# Side-chain replacements in a minibinder against a CENP-V/GFA domain-containing protein

The target was a CENP-V/GFA domain-containing protein from Gammaproteobacteria.

Target sequence: MIKMDFFTGSCLCGNVSITINGPIEHVIHCHCRMCQKSHGSSYASFGLVRKENITIRANDSISSYRSSISVTRSFCRKCGSNIEWNDNSNYNSKYRSFSLGLLDSEFSPSSEEHIFMTEHPLWDKSSD

Starting binder sequence: GLPPEERREMAAYLRTLSDDDLREAFRVARRRVRRLSRSPDAGSPVGKRRIAHNQAMASLAEAELRRRGLI

Co-folded model of the target and the binder:
Amino acid sequence: MIKMDFFTGSCLCGNVSITINGPIEHVIHCHCRMCQKSHGSSYASFGLVRKENITIRANDSISSYRSSISVTRSFCRKCGSNIEWNDNSNYNSKYRSFSLGLLDSEFSPSSEEHIFMTEHPLWDKSSD
Amino acid sequence: GLPPEERREMAAYLRTLSDDDLREAFRVARRRVRRLSRSPDAGSPVGKRRIAHNQAMASLAEAELRRRGLI
Repeated sequence: MIKMDFFTGSCLCGNVSITINGPIEHVIHCHCRMCQKSHGSSYASFGLVRKENITIRANDSISSYRSSISVTRSFCRKCGSNIEWNDNSNYNSKYRSFSLGLLDSEFSPSSEEHIFMTEHPLWDKSSD
Repeated sequence: GLPPEERREMAAYLRTLSDDDLREAFRVARRRVRRLSRSPDAGSPVGKRRIAHNQAMASLAEAELRRRGLI
């Protein structure tokens, strides 16, 4: 069975790049209000990768926003693309969460879930 | 194309693959370049980065197959 577990990605302007050498093990689609506001959408999609398998290269283009006591969200300061979601209270986590929309590689998840569906906005009537 | 550091990481990944997985990586990457090159956004900066990923995968997989004596 082939597992092509090497991925690349970039922000909209290209100043931030990522490489992932290993599987994207899980996808989370988060419909909470903070994800709506930060991503400008009805939900945000995150890929979970082992922290040793992802490299982020920003050449000093990443800024961060602490959106709650434990959560920091990073983005490209030039184009606004969301990069990572980080939970500082979960220091033993072996995973990092990156914005799935950054991928320049094709990817079909084998494991995914939608969370906080009760917060899904009324203005998005699609059941995607 | 693909930035040099990403290209080096991709080459290192390909060296870890079995012969069969490497052959499949080569076949799949070539197919994807053809498909993506025909898409409406192929000429955009975003489309070009998607194509560049697969072009690098195809050329580096081919080089590794040759290094292994498989083509």

All structures and binding effects described here came from computation rather than measurement.

## Alanine 12 to arginine

The first mutant changed alanine 12 to arginine in binder helix 1, where the alanine had no stable contact with the target. Binding was expected to stay about level with the starting design, which remained the incumbent. Arg12 formed no lasting contact either, which probably explained the indifference.

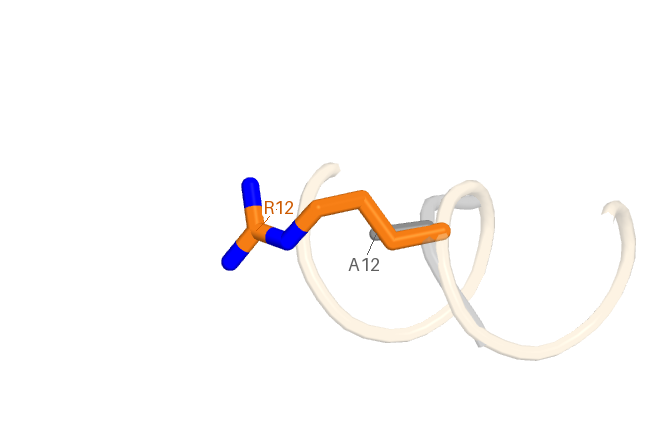
Alanine 12 to arginine is shown with the old side chain in gray and the new in orange; target residues, blue in close-ups, are too distant to appear here. The close-ups each come from a single predicted structure, whose polar contacts are dashed; the text follows the consensus of the predictions, so the two can differ.

## Serine 39 to arginine

Serine 39, a binder loop residue without a persistent target contact, was changed to arginine. The predicted interaction benefited, and this mutant became the incumbent. Arg39 had no consistent partner on the target, so direct contacts did not explain the gain.

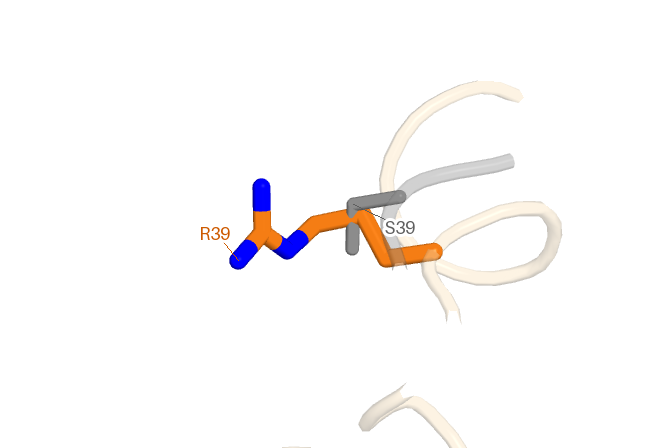
Serine 39 to arginine is shown, with no target residue near enough to draw.

## Glutamate 6 to leucine and glutamate 9 to asparagine

In helix 1, glutamate 6 was changed to leucine and glutamate 9 to asparagine. Glu6 had hydrogen-bonded to target Ser17 and rested against Thr19. Glu9 had touched target Phe6, hydrogen-bonded to Thr19 and formed a salt bridge with Arg57. With both replacements, modelled binding weakened greatly, and the incumbent was kept. The mutant could not be placed reliably on the target. Removing both carboxylates plausibly undid this polar network.

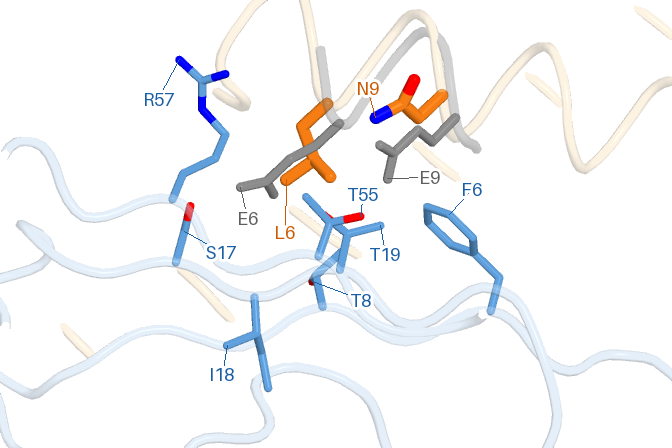
Glutamate 6 to leucine and glutamate 9 to asparagine are shown near target Phe6, Ser17, Thr19 and Arg57.

## Arginine 32 to serine and arginine 49 to valine

This mutant combined arginine 32 to serine in helix 2 with arginine 49 to valine in helix 3. Arg32 had formed a salt bridge with target Glu106, while Arg49 had hydrogen-bonded to target Ser10 and the backbone of Cys11 and Leu12. Binding was expected to fall far below that of the incumbent, and neither replacement was retained. No dependable binding geometry emerged. The short, neutral side chains presumably could not reach the arginines' partners.

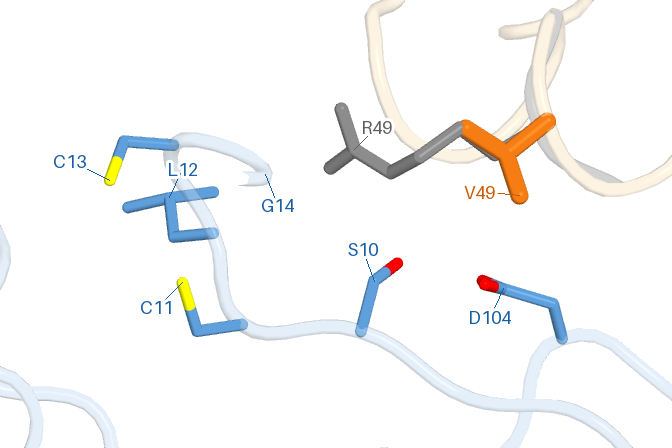
Arginine 49 to valine is overlaid on the earlier pose beside target Ser10, Cys11, Leu12 and Asp104.

## Histidine 53 to arginine

Histidine 53 in helix 3 was changed to arginine. The histidine had nestled against target Phe7, Thr8 and Ser105, with a hydrogen bond to Thr8. The computed interaction suffered severely, and His53 stayed. The bound arrangement was too uncertain to assign contacts, but a long, charged chain may have fitted poorly where a compact ring had sat.

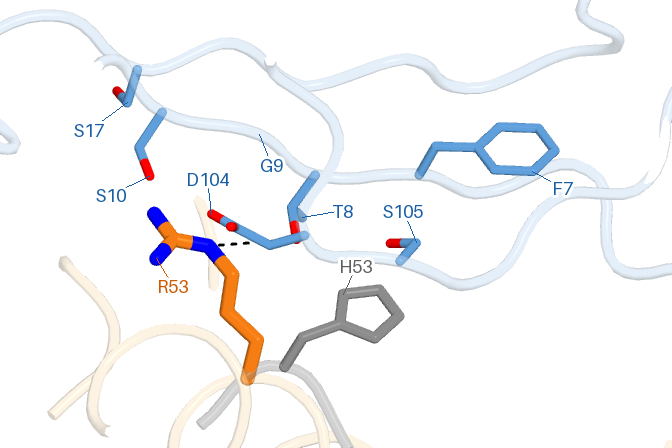
Histidine 53 to arginine is shown among target Phe7, Thr8 and Ser105.

## Glutamate 5 to alanine

Glutamate 5 in helix 1, which only grazed target Arg57 in the incumbent, was changed to alanine. With this replacement, predicted binding held roughly steady, and the incumbent was unchanged. Ala5 also just brushed Arg57, suggesting that the glutamate had contributed little in this background.

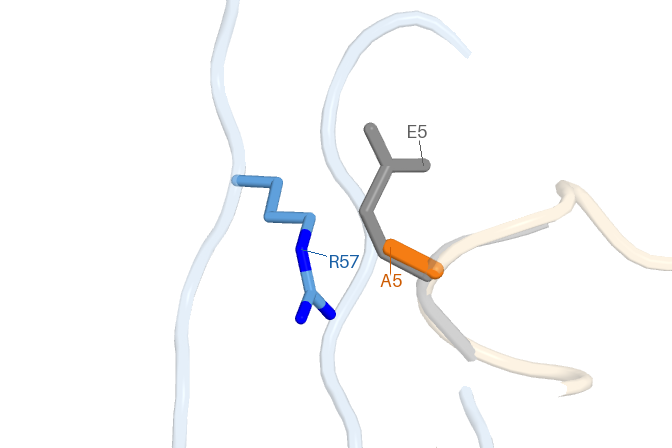
Glutamate 5 to alanine is shown beside target Arg57.

## Tyrosine 13 to leucine and arginine 32 to histidine

Tyrosine 13 to leucine in helix 1 was paired with arginine 32 to histidine in helix 2. Tyr13 had lain across target Met4, Asp5 and Phe6 and hydrogen-bonded to the Asp5 backbone; Arg32 had paired with target Glu106. Binding was expected to decrease sharply relative to the incumbent, which stood. The modelled complex was unreliable. Leucine lacked the ring and hydroxyl, and histidine the reach and dependable charge, so either loss could have been responsible.

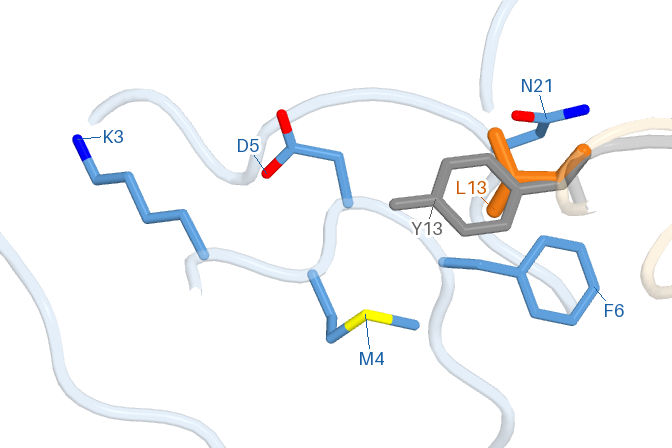
Tyrosine 13 to leucine is superimposed on the earlier pose near target Met4, Asp5 and Phe6.

## Tyrosine 13 to arginine and arginine 50 to lysine

Here tyrosine 13 was changed to arginine and arginine 50 to lysine. Tyr13 had covered target Met4 through Phe6, and Arg50, in helix 3, had leaned on target Asp104. The predicted interaction suffered heavily, and the mutant was set aside. Its position on the target was unresolved. A charged side chain may have been a poor match for the nonpolar Met4 and Phe6, although this mutant alone could not apportion the loss.

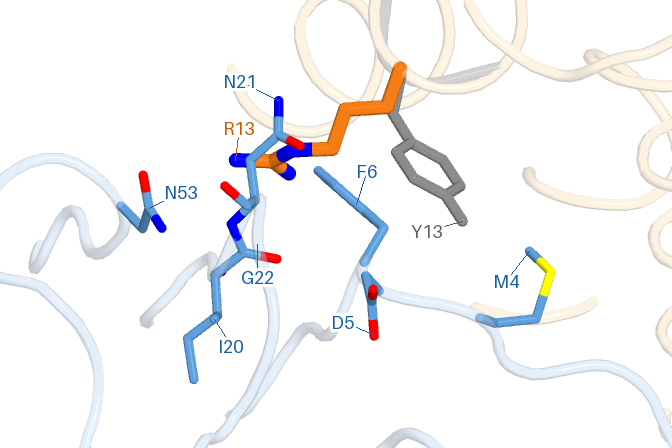
Tyrosine 13 to arginine is overlaid on the earlier pose with target Met4, Asp5, Phe6 and Asn21.

## Arginine 50 to lysine

Arginine 50 to lysine was next made alone, at the contact with target Asp104. With lysine, computed binding weakened, and Arg50 was retained. Lys50 still lay against Asp104, so positive charge and proximity were apparently not enough; the broad guanidinium group may have fitted better. The loss was smaller than in the preceding double mutant, implying that tyrosine 13 to arginine had carried its own cost.

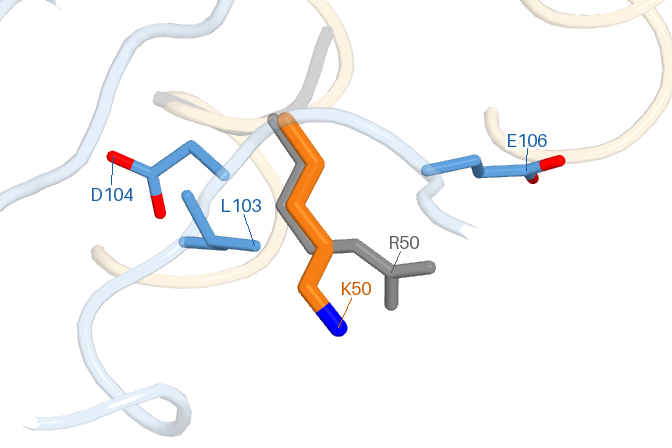
Arginine 50 to lysine is shown with target Leu103, Asp104 and Glu106.

## Glutamate 5 to lysine and glutamate 9 to aspartate

This helix 1 mutant changed glutamate 5 to lysine and glutamate 9 to aspartate. Glu5 had skimmed target Arg57, whereas Glu9 had engaged target Phe6, Thr19 and Arg57. Binding was expected to decrease relative to the incumbent, and neither replacement was adopted. Lys5 put a positive charge near Arg57, and Asp9 kept the Phe6 contact but lacked the hydrogen bond and salt bridge. Both repulsion and shortened reach could have contributed.

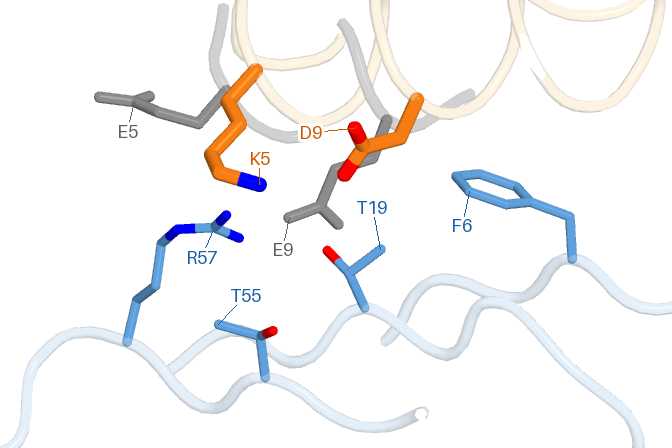
Glutamate 5 to lysine and glutamate 9 to aspartate are shown with target Phe6, Thr19 and Arg57.

## Methionine 10 to isoleucine and aspartate 21 to glutamate

Methionine 10 to isoleucine in helix 1 accompanied aspartate 21 to glutamate in helix 2. Met10 had pressed against target Phe6, and Asp21 had made marginal contact with target Ile2. The modelled interaction suffered greatly, leaving the incumbent in place. No trustworthy complex was obtained. Branched isoleucine may have fitted Phe6 less well than flexible methionine, but an effect of Glu21 could not be excluded.

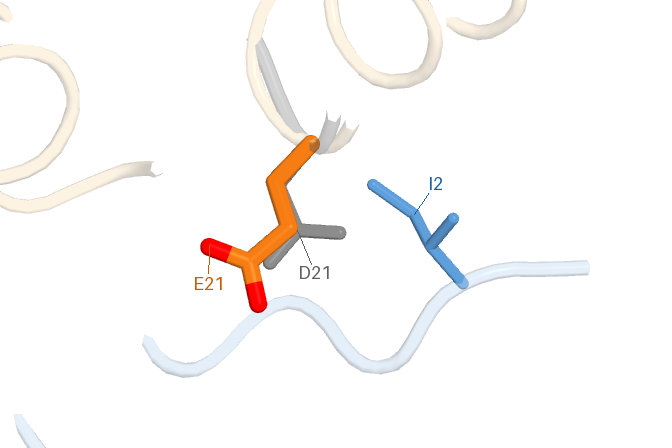
Aspartate 21 to glutamate is superimposed on the earlier pose next to target Ile2.

## Glutamate 6 to aspartate and alanine 12 to arginine

In helix 1, glutamate 6 was changed to aspartate and alanine 12 to arginine. Glu6 had contacted target Ser17 and Thr19, while Ala12 had no regular partner. With this pair, predicted binding improved, and the mutant became the incumbent.

Asp6 hydrogen-bonded to target Thr19 and formed a salt bridge with Arg57; binder Arg12 remained unengaged. Elsewhere, binder Glu9 lost its hydrogen bond to Thr19, and binder His53 gained contact with target Phe6. Because Arg12 alone had been neutral in the starting design, the shorter acid's new pairings were the likelier cause.

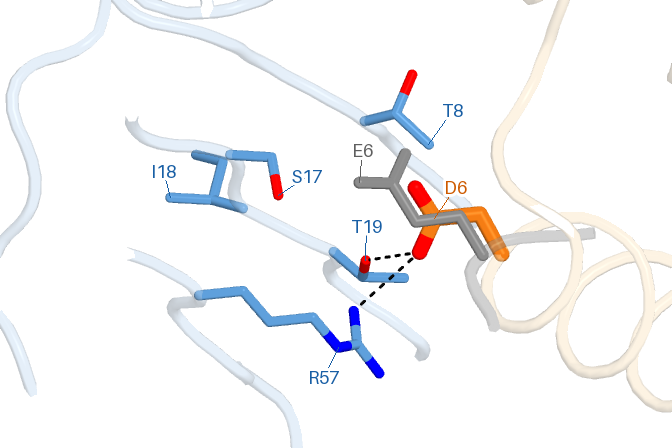
Glutamate 6 to aspartate is shown near target Ser17, Thr19 and Arg57.

## Aspartate 6 to glutamine and phenylalanine 26 to arginine

Aspartate 6 to glutamine was combined with phenylalanine 26 to arginine. Asp6 had engaged target Thr19 and Arg57, whereas Phe26, in helix 2, had no sustained target contact. Binding was expected to increase relative to the incumbent, and both replacements were carried forward.

Gln6 gave up the salt bridge but rested on target Thr8 and hydrogen-bonded to Thr19 and the Ile18 backbone. Binder Glu9 gained contact with Thr19, and binder His53 lost that with target Phe6. An amide, able to both donate and accept hydrogen bonds, plausibly suited this target strand, although its contribution was not separated from that of Arg26.

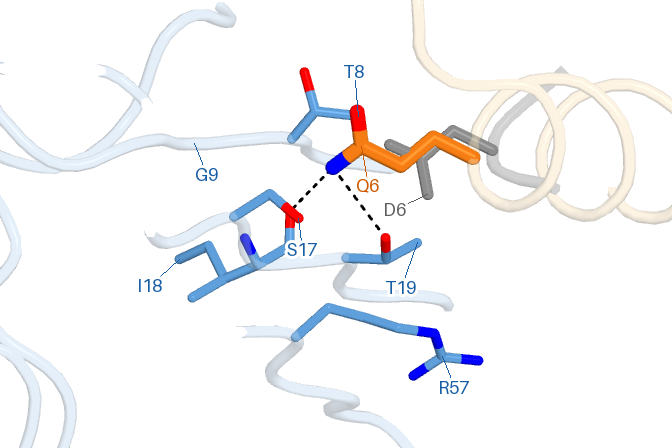
Aspartate 6 to glutamine is shown with target Thr8, Ile18, Thr19 and Arg57.

## Arginine 49 to alanine

Arginine 49 in helix 3 was changed to alanine. The arginine had lain along target Ser10, hydrogen-bonding to it and to the loop backbone at Cys11 and Leu12. The predicted interaction suffered severely, and Arg49 was kept. Ala49 scarcely reached target Ser10 and Asp104, and binder His53 lost contact with target Phe7. The arginine's hydrogen bonds therefore probably helped to seat helix 3.

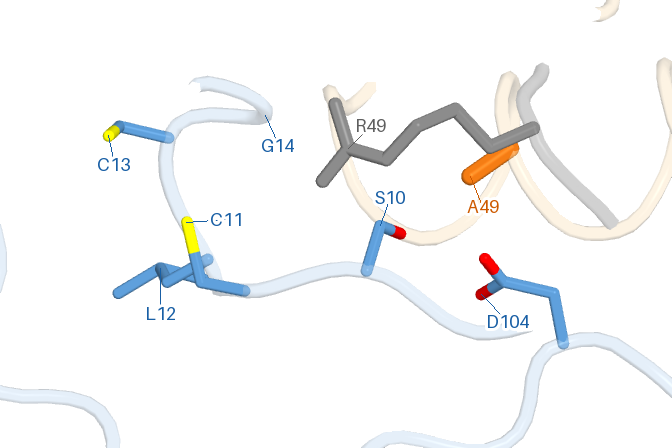
Arginine 49 to alanine is shown beside target Ser10, Cys11, Leu12 and Asp104.

## Arginine 50 to histidine

Arginine 50, the helix 3 residue resting on target Asp104, was changed to histidine. With histidine, modelled binding weakened, and the incumbent stood. His50 preserved the contact and even added a hydrogen bond to Asp104. As with lysine, the result suggested that this acidic loop favored arginine's combination of charge, length and shape.

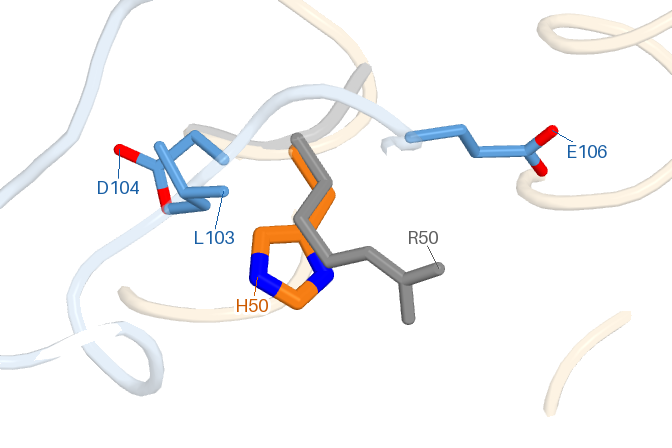
Arginine 50 to histidine is shown with target Leu103, Asp104 and Glu106.

## Histidine 53 to arginine in the Gln6 background

Histidine 53 to arginine recurred in the current incumbent, where His53 still touched target Phe7, Thr8 and Ser105. Binding was again expected to drop steeply, and the replacement was rejected. Arg53 hydrogen-bonded to target Ser105 and the Phe6 backbone but no longer contacted Phe7 or Thr8. The new bonds apparently did not compensate for the ring's close fit and its hydrogen bond to Thr8.

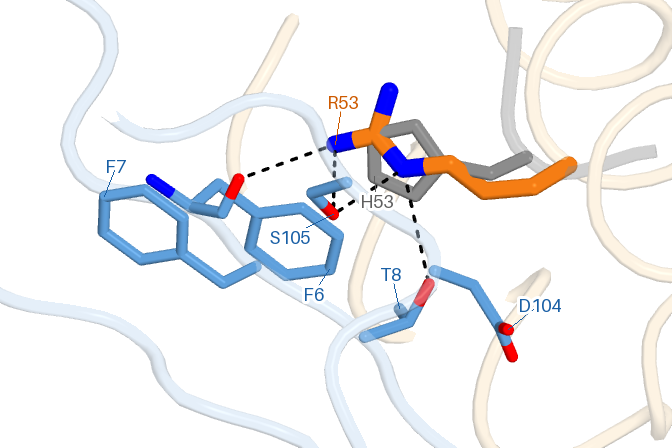
Histidine 53 to arginine is shown among target Phe6, Phe7, Thr8 and Ser105.

## Leucine 14 to isoleucine

Leucine 14 in helix 1, in glancing contact with target Met4, was changed to isoleucine. The computed interaction was essentially unaffected, and Leu14 remained. Ile14 had no stable target contact, suggesting that the slight touch on Met4 had mattered little.

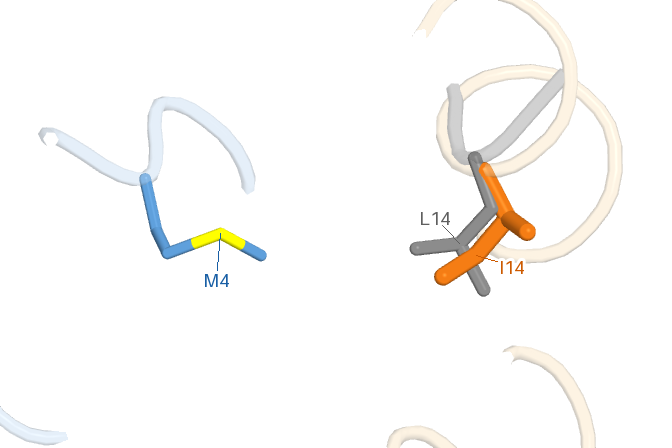
Leucine 14 to isoleucine is shown near target Met4.

## Leucine 2 to valine and glutamate 5 to lysine

Leucine 2 to valine, in the binder's N-terminal loop, was paired with glutamate 5 to lysine in helix 1. Leu2 had grazed target Thr8, and in this incumbent Glu5 had formed a salt bridge with target Arg57. With both replacements, predicted binding weakened greatly, and neither was retained.

Val2 made no lasting contact, Lys5 lay against the like-charged Arg57, and binder His53 gained a hydrogen bond to target Ser105 while losing contact with Phe7. Repulsion was a plausible factor in both Lys5 mutants, although that replacement was never examined alone.

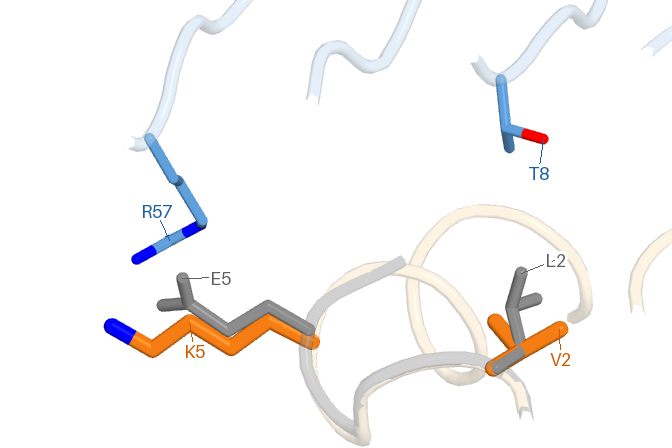
Leucine 2 to valine and glutamate 5 to lysine are shown with target Thr8 and Arg57.

## Tyrosine 13 to glutamate

Tyrosine 13 in helix 1 was changed to glutamate. The tyrosine had spanned target Met4, Asp5 and Phe6, with a hydrogen bond to the Asp5 backbone. Binding was expected to fall far below that of the incumbent, which was retained. No convincing bound arrangement was found. Loss of the aromatic ring and its hydroxyl was the likely reason, consistent with the double mutants carrying leucine or arginine here.

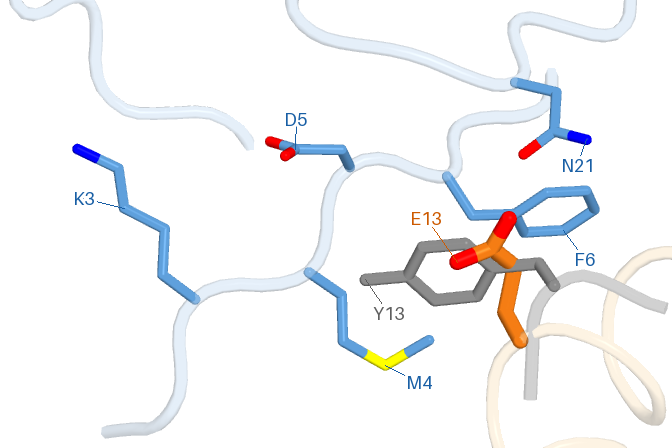
Tyrosine 13 to glutamate is shown beside target Met4, Asp5 and Phe6.

## Combined replacements at positions 6, 12, 26 and 39

The best design overall was the mutant that introduced Gln6 and Arg26. Relative to the start, it carried glutamate 6 to glutamine, alanine 12 to arginine, phenylalanine 26 to arginine and serine 39 to arginine, and its predicted binding was far better.

Final binder sequence: GLPPEQRREMARYLRTLSDDDLREARRVARRRVRRLSRRPDAGSPVGKRRIAHNQAMASLAEAELRRRGLI

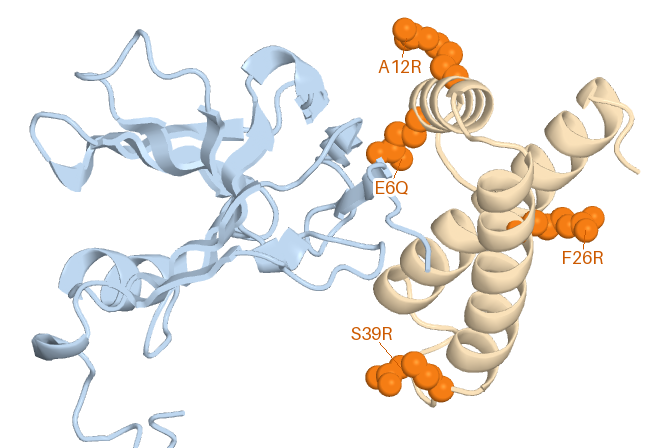
The final complex is shown with the target in pale blue, the binder in pale orange and the side chains that differ from the start as orange spheres.

The predictions favored a binder anchored by Tyr13, Arg49 and His53, each of which was very costly to replace alone. Position 13 called for an aromatic ring over target Met4 through Phe6, with a hydrogen bond to the backbone. Position 49 called for a long hydrogen-bond donor reaching target Ser10 through Leu12, and position 53 for a compact polar ring against target Phe7, Thr8 and Ser105. At binder position 50, beside target Asp104, arginine was preferred to lysine or histidine.

Evidence from paired replacements was less direct. It favored a polar residue at position 6 able to hydrogen-bond to target Thr19, with glutamine also reaching the Ile18 backbone. It also supported keeping binder Glu9 and Met10 against target Phe6, and binder Arg32 opposite target Glu106. Away from the contacts, arginine improved predicted binding at position 39 for no evident structural reason, but was neutral alone at position 12.

The predictions argued against shortening Arg49, exchanging the rings at positions 13 and 53 for flexible charged chains and, more tentatively, placing a positive charge at position 5 beside target Arg57. New hydrogen bonds, as at positions 50 and 53, did not by themselves make a replacement favorable.